# Reading a helical surface: antibody substitutions against an HPt domain

The surface covered here is the side of a small helical protein: a greasy strip edged with charged side chains, plus a short stretch of loop. It belongs to a histidine-containing phosphotransfer (HPt) domain protein from *Mucilaginibacter*, and the binder is an antibody Fv, a heavy and a light variable domain. HPt domains pass phosphate groups along bacterial signalling chains.

Structures and outcomes alike are computed, not measured: each outcome comes from comparing how a structure prediction model scores the interfaces.

Target, HPt domain-containing protein: MNANKPYDLTTIYAISDNNPEFLEKLLLVFTDAVSADIISLKAAANDNNWPEVGQLAHKIKPSLSHFGITSLTDVIRGLEHNSGTDSAYLKAMVNQLDNVMGNVLMGLKEEFPAVFK

Starting antibody, heavy and light chains: VH: EVQLQESGPSLVKPSQTLSLTCSVTGDSVENNLWSWIRKFPGNKLEYMGYILSEEFIDYHPSLKSRISITRDTSKNQYYLQLNSVTTEDTATYYCASGMGRVWGAGTTVTVSS VL: DIVLTQSPATLSVTPGDSVSLSCRASQSVSRSLHWYQQKSHESPRLLIKYANQLMSGIPSRFSGSGSGTDFTLSINSVETEDFGMYFCQQLFGDAWTFGGGTKLEIK

Predicted structure:
Amino acid sequence: MNANKPYDLTTIYAISDNNPEFLEKLLLVFTDAVSADIISLKAAANDNNWPEVGQLAHKIKPSLSHFGITSLTDVIRGLEHNSGTDSAYLKAMVNQLDNVMGNVLMGLKEEFPAVFK
Amino acid sequence: EVQLQESGPSLVKPSQTLSLTCSVTGDSVENNLWSWIRKFPGNKLEYMGYILSEEFIDYHPSLKSRISITRDTSKNQYYLQLNSVTTEDTATYYCASGMGRVWGAGTTVTVSS
Amino acid sequence: DIVLTQSPATLSVTPGDSVSLSCRASQSVSRSLHWYQQKSHESPRLLIKYANQLMSGIPSRFSGSGSGTDFTLSINSVETEDFGMYFCQQLFGDAWTFGGGTKLEIK
Repeated sequence: MNANKPYDLTTIYAISDNNPEFLEKLLLVFTDAVSADIISLKAAANDNNWPEVGQLAHKIKPSLSHFGITSLTDVIRGLEHNSGTDSAYLKAMVNQLDNVMGNVLMGLKEEFPAVFK
Repeated sequence: EVQLQESGPSLVKPSQTLSLTCSVTGDSVENNLWSWIRKFPGNKLEYMGYILSEEFIDYHPSLKSRISITRDTSKNQYYLQLNSVTTEDTATYYCASGMGRVWGAGTTVTVSS
Repeated sequence: DIVLTQSPATLSVTPGDSVSLSCRASQSVSRSLHWYQQKSHESPRLLIKYANQLMSGIPSRFSGSGSGTDFTLSINSVETEDFGMYFCQQLFGDAWTFGGGTKLEIK
């Protein structure tokens, strides 16, 4: 039942057009790139560099949409457009992003163990 | 339903940068994989690269040092830049959706002094 | 890069003939092999995806077969609108390469 997954791969399957080698590439590129960008985003937030947090959130946002990670839609937009928002609130949003993405990456590794050895 | 149209110069001098635009209608440039492919004189086709997002870009290894594919989601366009062109870059350039499902009409670029 | 070798380079036929076009890969590409048609002054058209899946709107006289390294595009009873260039493309490797093409021309 897909309703409880933290992601929905309908768009990714459509993009890959049943090419299993390209699906593997999409999964690997997603997990590598998003993990690196979340690390950078957390570091920028720790430095109170909210313009850089916004740029990184903007960069991550299409990947969240492609992988159907809809629980983060408001979080990623709020981190992207963060001017005038309290820094403690923004740091809470960063923690939410990190937690949900941790669950997403774990779920993908469980569903595709041959891809993520 | 998806339509693609290439635009840009038809003549570029050696050592310059070739810049092309693909305008997309019938789909959002955010929702698909978008490619550049070229056809040389003599009917040889070369897959140049694609963009899915700023985190998902891939280039043919032989072009990697001088190619850039970017997009502008507000204009629903994506772009090719090819630096340091030579006469061997003379070709018809196509934009294409997905893994070749829909192709643009193509634009012929001549690299000549 | 995975090299695709298409043969013959040119195939001269009379309308009504049945023909087969060959695409051979330098290493296995599984079934990740597409066929394109390109007529004079037109952009390429995807005929067959994944070795044997005929695209919607393509006449049933076209068919594809093969897997691994050897692939065939077959046209039963060639019609005058079928003359032009045919290209195979592999989508298995990191670089998605094309074959050199087969020109189908009127005898």

Residues are numbered sequentially along each chain, not by an antibody scheme.

In the starting model, target Phe22 sits centrally, touched by heavy Leu33, Tyr50 and Met99 and by light Trp96. Heavy Phe56 covers target Leu26 and Val29, while heavy Glu55 reaches Ala33, Lys59 and Ile60. Charges frame the patch: heavy Asp58 pairs with target Lys25, and heavy Arg101 and light Lys49 both pair with target Asp17.

Each trial changes the baseline, the best-scoring design so far. A substitution is carried forward only if it scores above that baseline.

## 1. Light p.Trp96Ala

What does the large ring of light Trp96 contribute? It sits in CDR-L3 and packs against target Phe22. Alanine keeps only a stub of the side chain.

Result: Predicted binding is greatly reduced, and the baseline stands. The model no longer settles on a reliable placement, so there are no new contacts to interpret. The likely reason is the loss of a broad aromatic surface against Phe22.

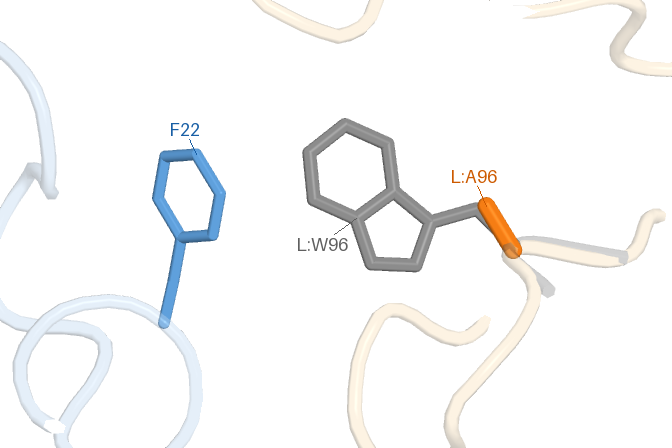
Light p.Trp96Ala beside target Phe22, with the old side chain in gray, the new one in orange and the target in blue, laid onto the earlier pose. Here and below, any dashes link polar atoms that lie close in one sampled model; the text counts only contacts that most of the models share.

## 2. Heavy p.Leu33Arg

Can the Phe22 pocket accept a charge? Heavy Leu33, in CDR-H1, rests on that ring, and arginine is longer and positively charged.

Result: The variant scores far below the baseline, which is kept. Again the predicted pose is too uncertain to read. Arginine probably pays a price for placing its charge where leucine offered a greasy face.

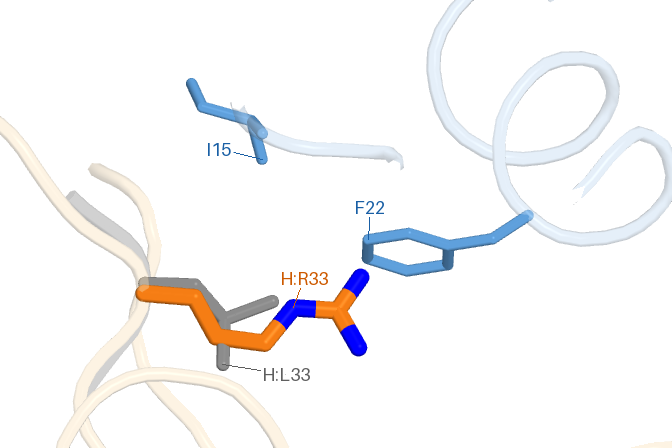
Heavy p.Leu33Arg near target Ile15 and Phe22, laid onto the earlier pose.

## 3. Heavy p.Leu52Phe

Would a larger hydrophobic side chain serve at heavy position 52? In CDR-H2, Leu52 packs on target Ile15 and His66. Phenylalanine is also greasy, but bulkier and flat.

Result: Predicted binding falls steeply, with no dependable pose, and leucine stays. Since both residues are hydrophobic, size or shape is the more likely problem.

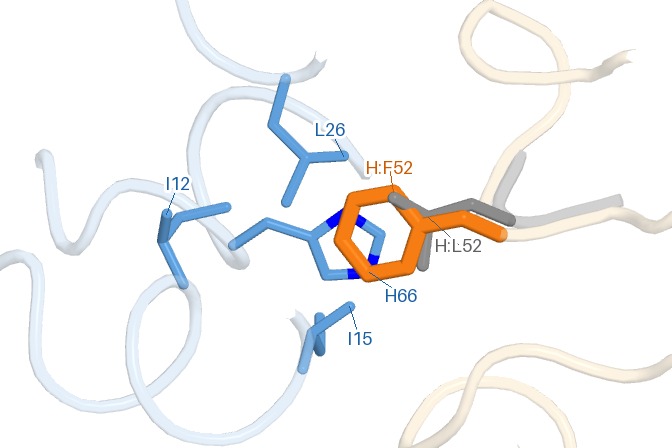
Heavy p.Leu52Phe near target Ile12, Ile15, Leu26 and His66, laid onto the earlier pose.

## 4. Light p.Trp96Arg

Can a long, charged side chain stand in for light Trp96? The tryptophan still packs on target Phe22, and arginine has reach but no aromatic ring.

Result: Far below the baseline once more, so tryptophan remains. The placement is unreliable here too. Together with the alanine variant, this suggests that Phe22 wants an aromatic partner, not merely a long one.

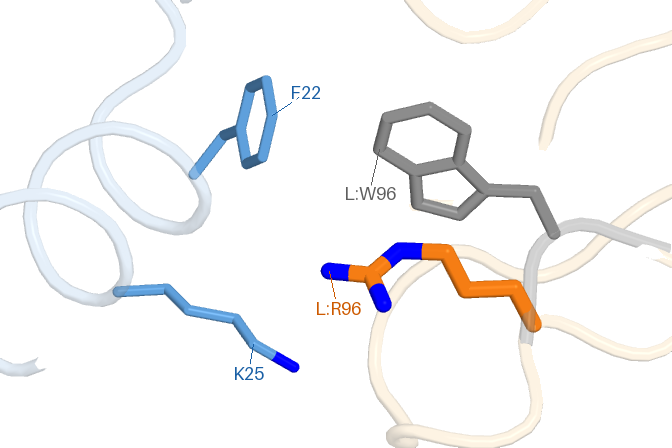
Light p.Trp96Arg near target Phe22 and Lys25.

## 5. Heavy p.Glu55Tyr

What suits heavy position 55, in CDR-H2? Glu55 packs on target Ala33, Lys59 and Ile60 and hydrogen-bonds to Ser63, but it lies close to Asp37, which is also negative. Tyrosine is neutral and aromatic.

Result: Predicted binding is improved, and p.Glu55Tyr joins the baseline. Tyr55 packs on Ala33, Val34, Asp37 and Lys59 and hydrogen-bonds to Asp37. Elsewhere, heavy Glu54 now packs on Lys59 and light Asp94 pairs with Lys25. Replacing a repulsion with a hydrogen bond probably helps.

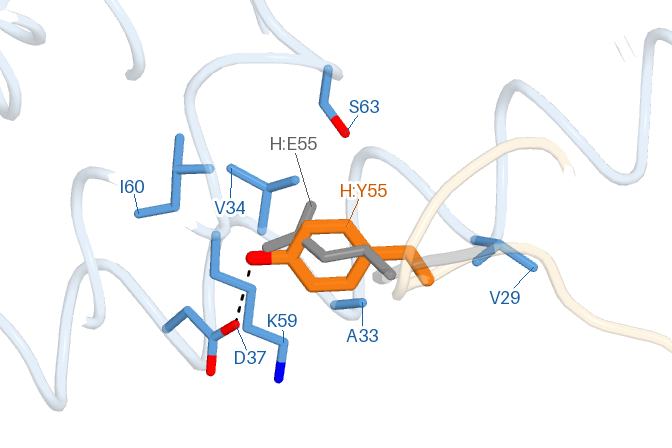
Heavy p.Glu55Tyr near target Val29, Ala33, Val34, Asp37, Lys59, Ile60 and Ser63.

## 6. Heavy p.Asn31Ser/p.Tyr55Glu

Does glutamate at 55 fare differently when CDR-H1 changes too? Heavy Asn31 makes only slight contact with target Thr11 and Ile15, while Tyr55 has the contacts just described.

Result: The pair scores below the baseline, and neither substitution is kept. Ser31 has no lasting contact. Glu55 returns to its old neighbors, including the unfavorable Asp37, and the contacts from heavy Glu54 to Lys59 and light Asp94 to Lys25 disappear. The returning repulsion fits the drop, though the share due to Ser31 is unknown.

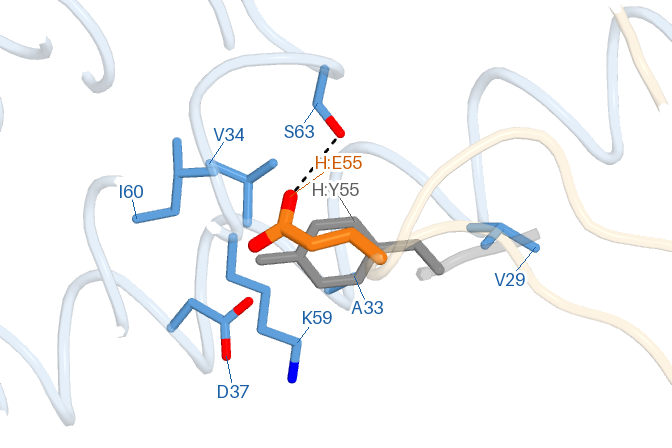
Heavy p.Tyr55Glu near target Val29, Ala33, Val34, Asp37, Lys59, Ile60 and Ser63.

## 7. Heavy p.Tyr50Trp

Is a bigger aromatic ring useful at heavy position 50? In CDR-H2, Tyr50 packs on target Phe22 and hydrogen-bonds to Lys25. Tryptophan is larger and has no hydroxyl.

Result: Predicted binding is reduced, so tyrosine stays. Trp50 still packs on Phe22 but loses the bond to Lys25. Also gone are light Asp94's salt bridge to Lys25 and two backbone hydrogen bonds, from heavy Glu30 to His66 and from light Leu91 to Asn19. The extra bulk may disturb the surrounding fit.

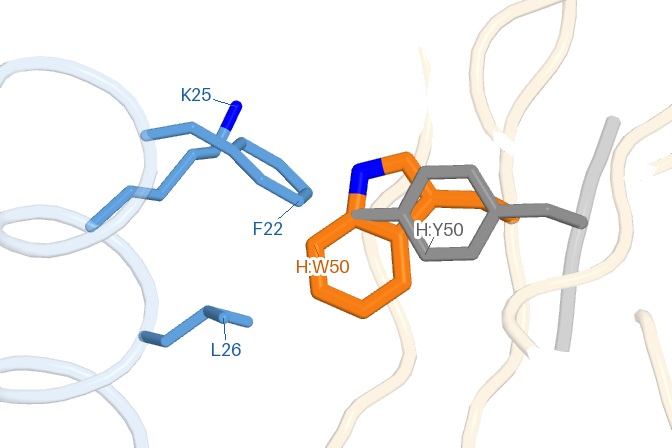
Heavy p.Tyr50Trp near target Phe22, Lys25 and Leu26.

## 8. Heavy p.Arg101Met

How much does one salt bridge matter at the edge? Heavy Arg101, in CDR-H3, pairs with target Asp17. Methionine is uncharged.

Result: Predicted binding is essentially unchanged, and the baseline keeps arginine. Met101 finds no lasting contact. Light Lys49 also pairs with Asp17, which may be why the loss costs so little.

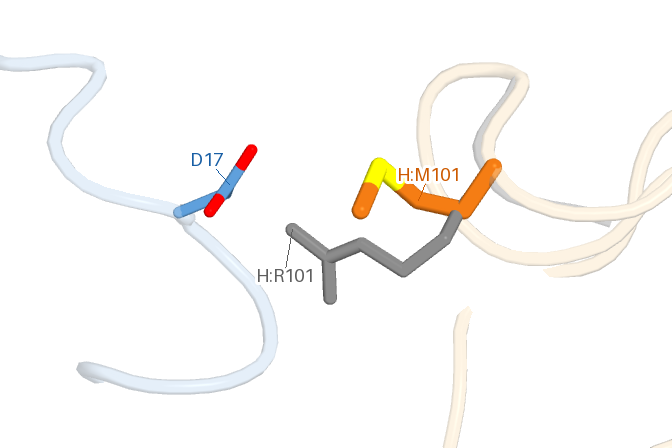
Heavy p.Arg101Met near target Asp17.

## 9. Heavy p.Phe56Val/p.Met99Phe

What if the heavy chain's greasy contacts are reshaped in two loops at once? In CDR-H2, Phe56 packs on target Leu26 and Val29. In CDR-H3, Met99 packs on Ser16, Asn19 and Phe22.

Result: The double variant scores above the baseline, and both substitutions are carried forward. The smaller Val56 touches Phe22 as well as Leu26 and Val29, while Phe99 packs on Ser16, Asp17 and Phe22. The salt bridge from heavy Asp58 to Lys25 is lost. Better packing around Phe22 is a plausible reason, but the trial cannot divide the gain between the two.

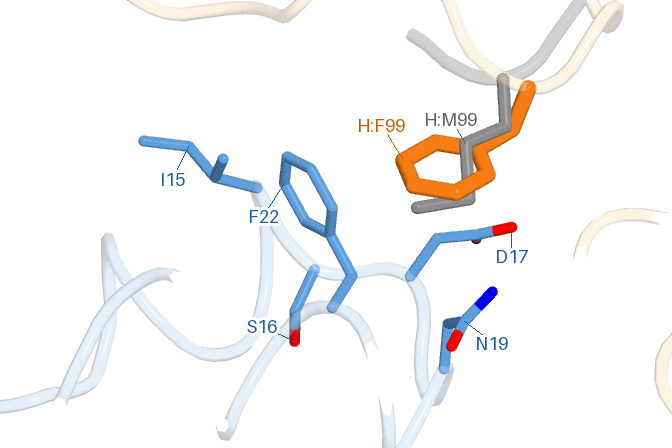
Heavy p.Met99Phe near target Ile15, Ser16, Asp17, Asn19 and Phe22.

## 10. Heavy p.Asn31Asp

Does a negative charge matter at heavy position 31? Asn31 just grazes target Ile15, and aspartate is nearly the same size.

Result: No real change in predicted binding, so asparagine stays. Asp31 makes equally faint contact with Ile15 and now His66. A side chain this loosely engaged probably has little influence.

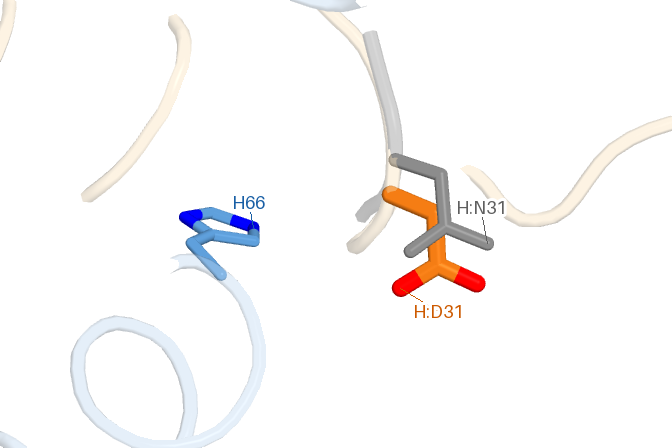
Heavy p.Asn31Asp near target His66.

## 11. Heavy p.Tyr55Gln

Can a polar, non-aromatic side chain do the work of heavy Tyr55? The tyrosine now packs on target Val29, Ala33, Val34, Asp37 and Lys59, and hydrogen-bonds to Asp37.

Result: The variant scores below the baseline and is dropped. Gln55 keeps the hydrogen bond to Asp37 and adds one to Ser63, but no longer packs on Val29 or Lys59. Even the regained salt bridge from heavy Asp58 to Lys25 does not compensate. The missing aromatic surface is the likely cost.

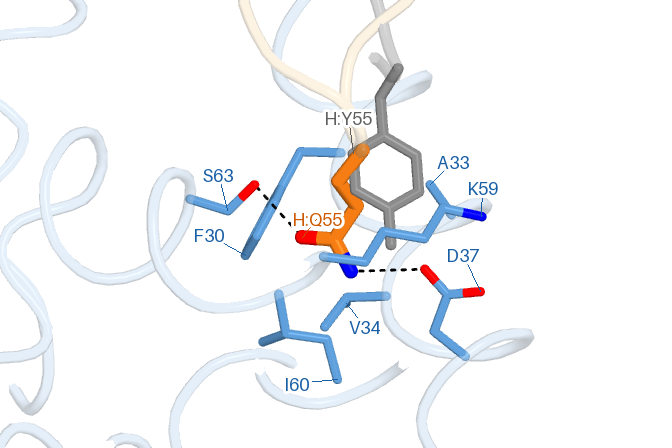
Heavy p.Tyr55Gln near target Phe30, Ala33, Val34, Asp37, Lys59, Ile60 and Ser63.

## 12. Heavy p.Ser53Asp

Is there use for an acid at heavy position 53? Ser53, in CDR-H2, has no lasting contact in the baseline. Aspartate is slightly longer and negatively charged.

Result: Predicted binding is improved, and p.Ser53Asp enters the baseline. Asp53 lightly touches target Pro62, Ser63 and His66. An acid may suit the polar Ser63 and His66, but contacts this faint do not fully explain the gain.

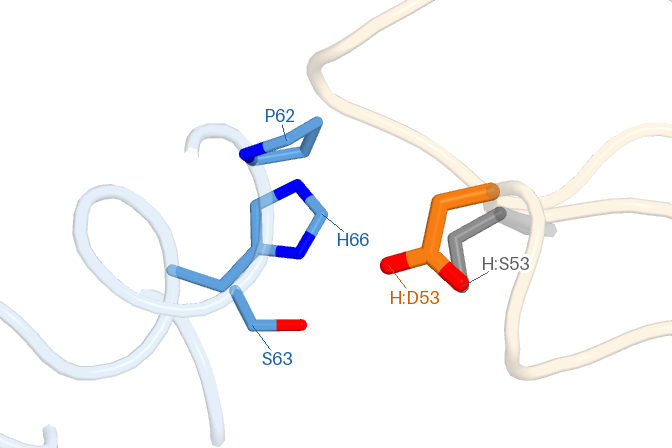
Heavy p.Ser53Asp near target Pro62, Ser63 and His66.

## 13. Heavy p.Tyr55Arg

Would a positive charge at heavy position 55 exploit target Asp37? Tyr55 now packs on Ile60 too, besides its earlier contacts and its hydrogen bond to Asp37.

Result: Far below the baseline, so tyrosine remains. Arg55 does form a salt bridge with Asp37, but it sits near the positive Lys59 and loses its packing on Val29, Val34 and Ile60. Repulsion and lost packing probably outweigh the new pairing.

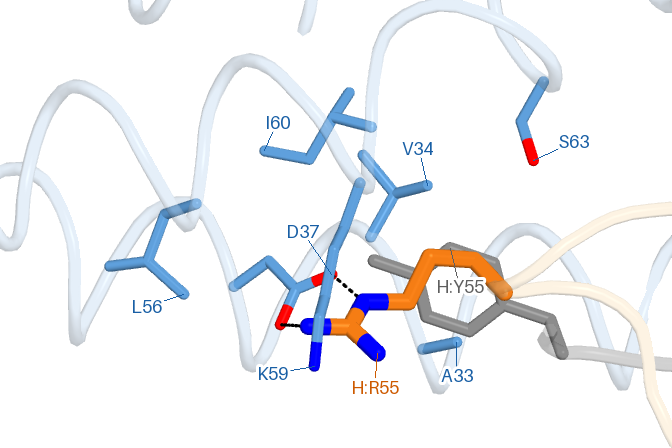
Heavy p.Tyr55Arg near target Ala33, Val34, Asp37, Leu56, Lys59, Ile60 and Ser63.

## 14. Heavy p.Leu52Asn

Can heavy position 52 be polar? Leu52 still packs on target Ile15 and His66. Asparagine is close in size but far less greasy.

Result: Predicted binding drops sharply, without a trustworthy pose, and leucine is retained. Lost hydrophobic character is the likely cause.

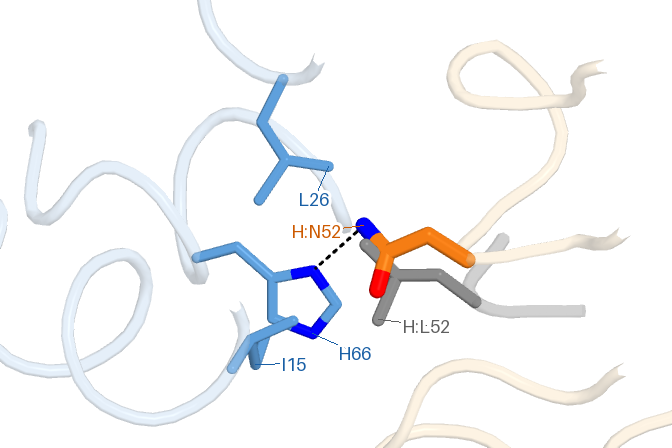
Heavy p.Leu52Asn near target Ile15, Leu26 and His66.

## 15. Heavy p.Tyr50Arg/p.Tyr55Lys

How does the patch respond to two positive charges replacing two tyrosines? Heavy Tyr50 packs on target Phe22 and hydrogen-bonds to Lys25, while Tyr55 spans Val29 to Ile60 and bonds to Asp37.

Result: The pair scores far below the baseline, and both tyrosines stay. Arg50 faces the like-charged Lys25, and Lys55 packs only on Ala33. Heavy Asp58 regains its salt bridge with Lys25, but other contacts to His66 and Lys59 vanish. Repulsion and lost aromatic packing are likely causes, though the two substitutions cannot be separated.

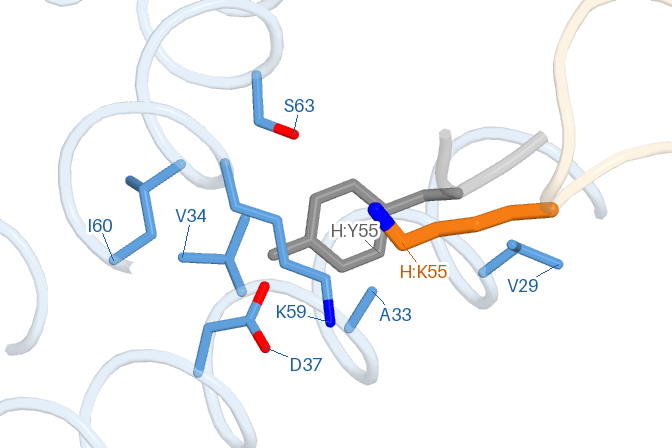
Heavy p.Tyr55Lys near target Val29, Ala33, Val34, Asp37, Lys59, Ile60 and Ser63.

## 16. Heavy p.Tyr55Phe

What does the hydroxyl of heavy Tyr55 add? Phenylalanine keeps the ring but cannot make the hydrogen bond to target Asp37.

Result: Predicted binding is greatly reduced, and tyrosine stays. Phe55 packs only on Ala33 and Lys59, and heavy Glu54 leaves Lys59, although heavy Asp53 gains a hydrogen bond to His66. The ring alone appears insufficient beside a charged aspartate.

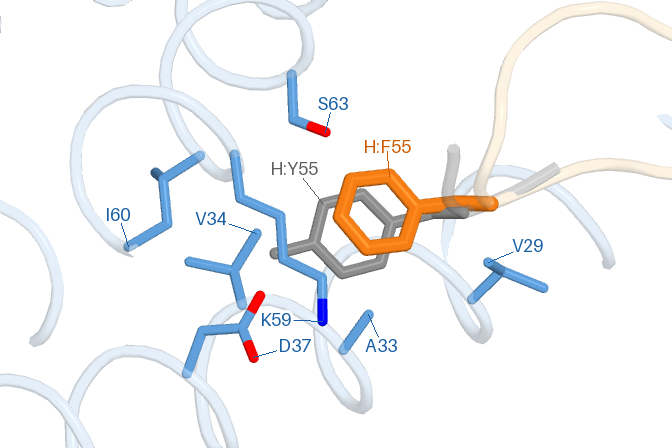
Heavy p.Tyr55Phe near target Val29, Ala33, Val34, Asp37, Lys59, Ile60 and Ser63.

## The resulting design

The best design is the baseline set in trial 12, carrying heavy p.Ser53Asp/p.Glu55Tyr/p.Phe56Val/p.Met99Phe. It scores far above the starting antibody, with a confidently predicted interface. Whether it binds in reality is unknown.

Final antibody, heavy and light chains: VH: EVQLQESGPSLVKPSQTLSLTCSVTGDSVENNLWSWIRKFPGNKLEYMGYILDEYVIDYHPSLKSRISITRDTSKNQYYLQLNSVTTEDTATYYCASGFGRVWGAGTTVTVSS VL: DIVLTQSPATLSVTPGDSVSLSCRASQSVSRSLHWYQQKSHESPRLLIKYANQLMSGIPSRFSGSGSGTDFTLSINSVETEDFGMYFCQQLFGDAWTFGGGTKLEIK

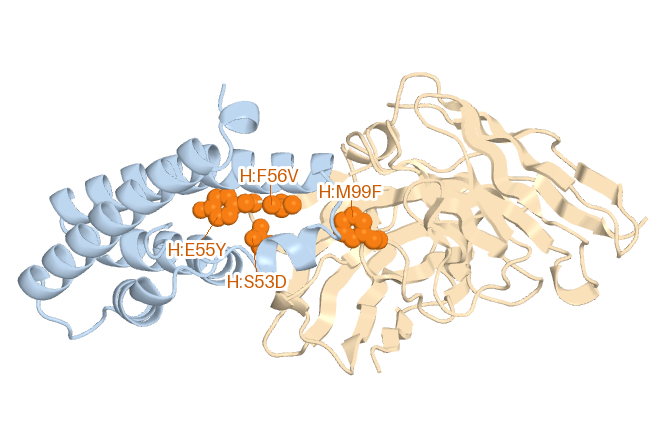
The whole final complex, with the target in pale blue, the binder in pale orange and the side chains that differ from the start as orange spheres.

## What this target wants from a binder

The predictions favor a greasy, aromatic center around target Phe22. Light Trp96 should keep its ring, and heavy Leu33 should not become arginine. Heavy Tyr50 outscores tryptophan, and it offers Lys25 a hydrogen bond as well as packing. Heavy position 52 favors leucine over both bulkier phenylalanine and polar asparagine.

Heavy position 55 gives the clearest lesson. It favors a side chain that is both aromatic and able to hydrogen-bond to target Asp37. Glutamine, phenylalanine and arginine each supply part of what tyrosine offers, and all score lower. Glutamate also scores lower, and lysine fails in company with a second substitution.

Valine at 56 and phenylalanine at 99 are favored as a pair, with their separate merits untested. Aspartate at 53 is favored over serine, for reasons the contacts only partly show. Heavy positions 31 and 101 tolerate the single changes tried.

What to avoid, on these predictions, is positive charge facing Lys25 or Lys59, negative charge close to Asp37, and any trade of central packing for a lone polar contact.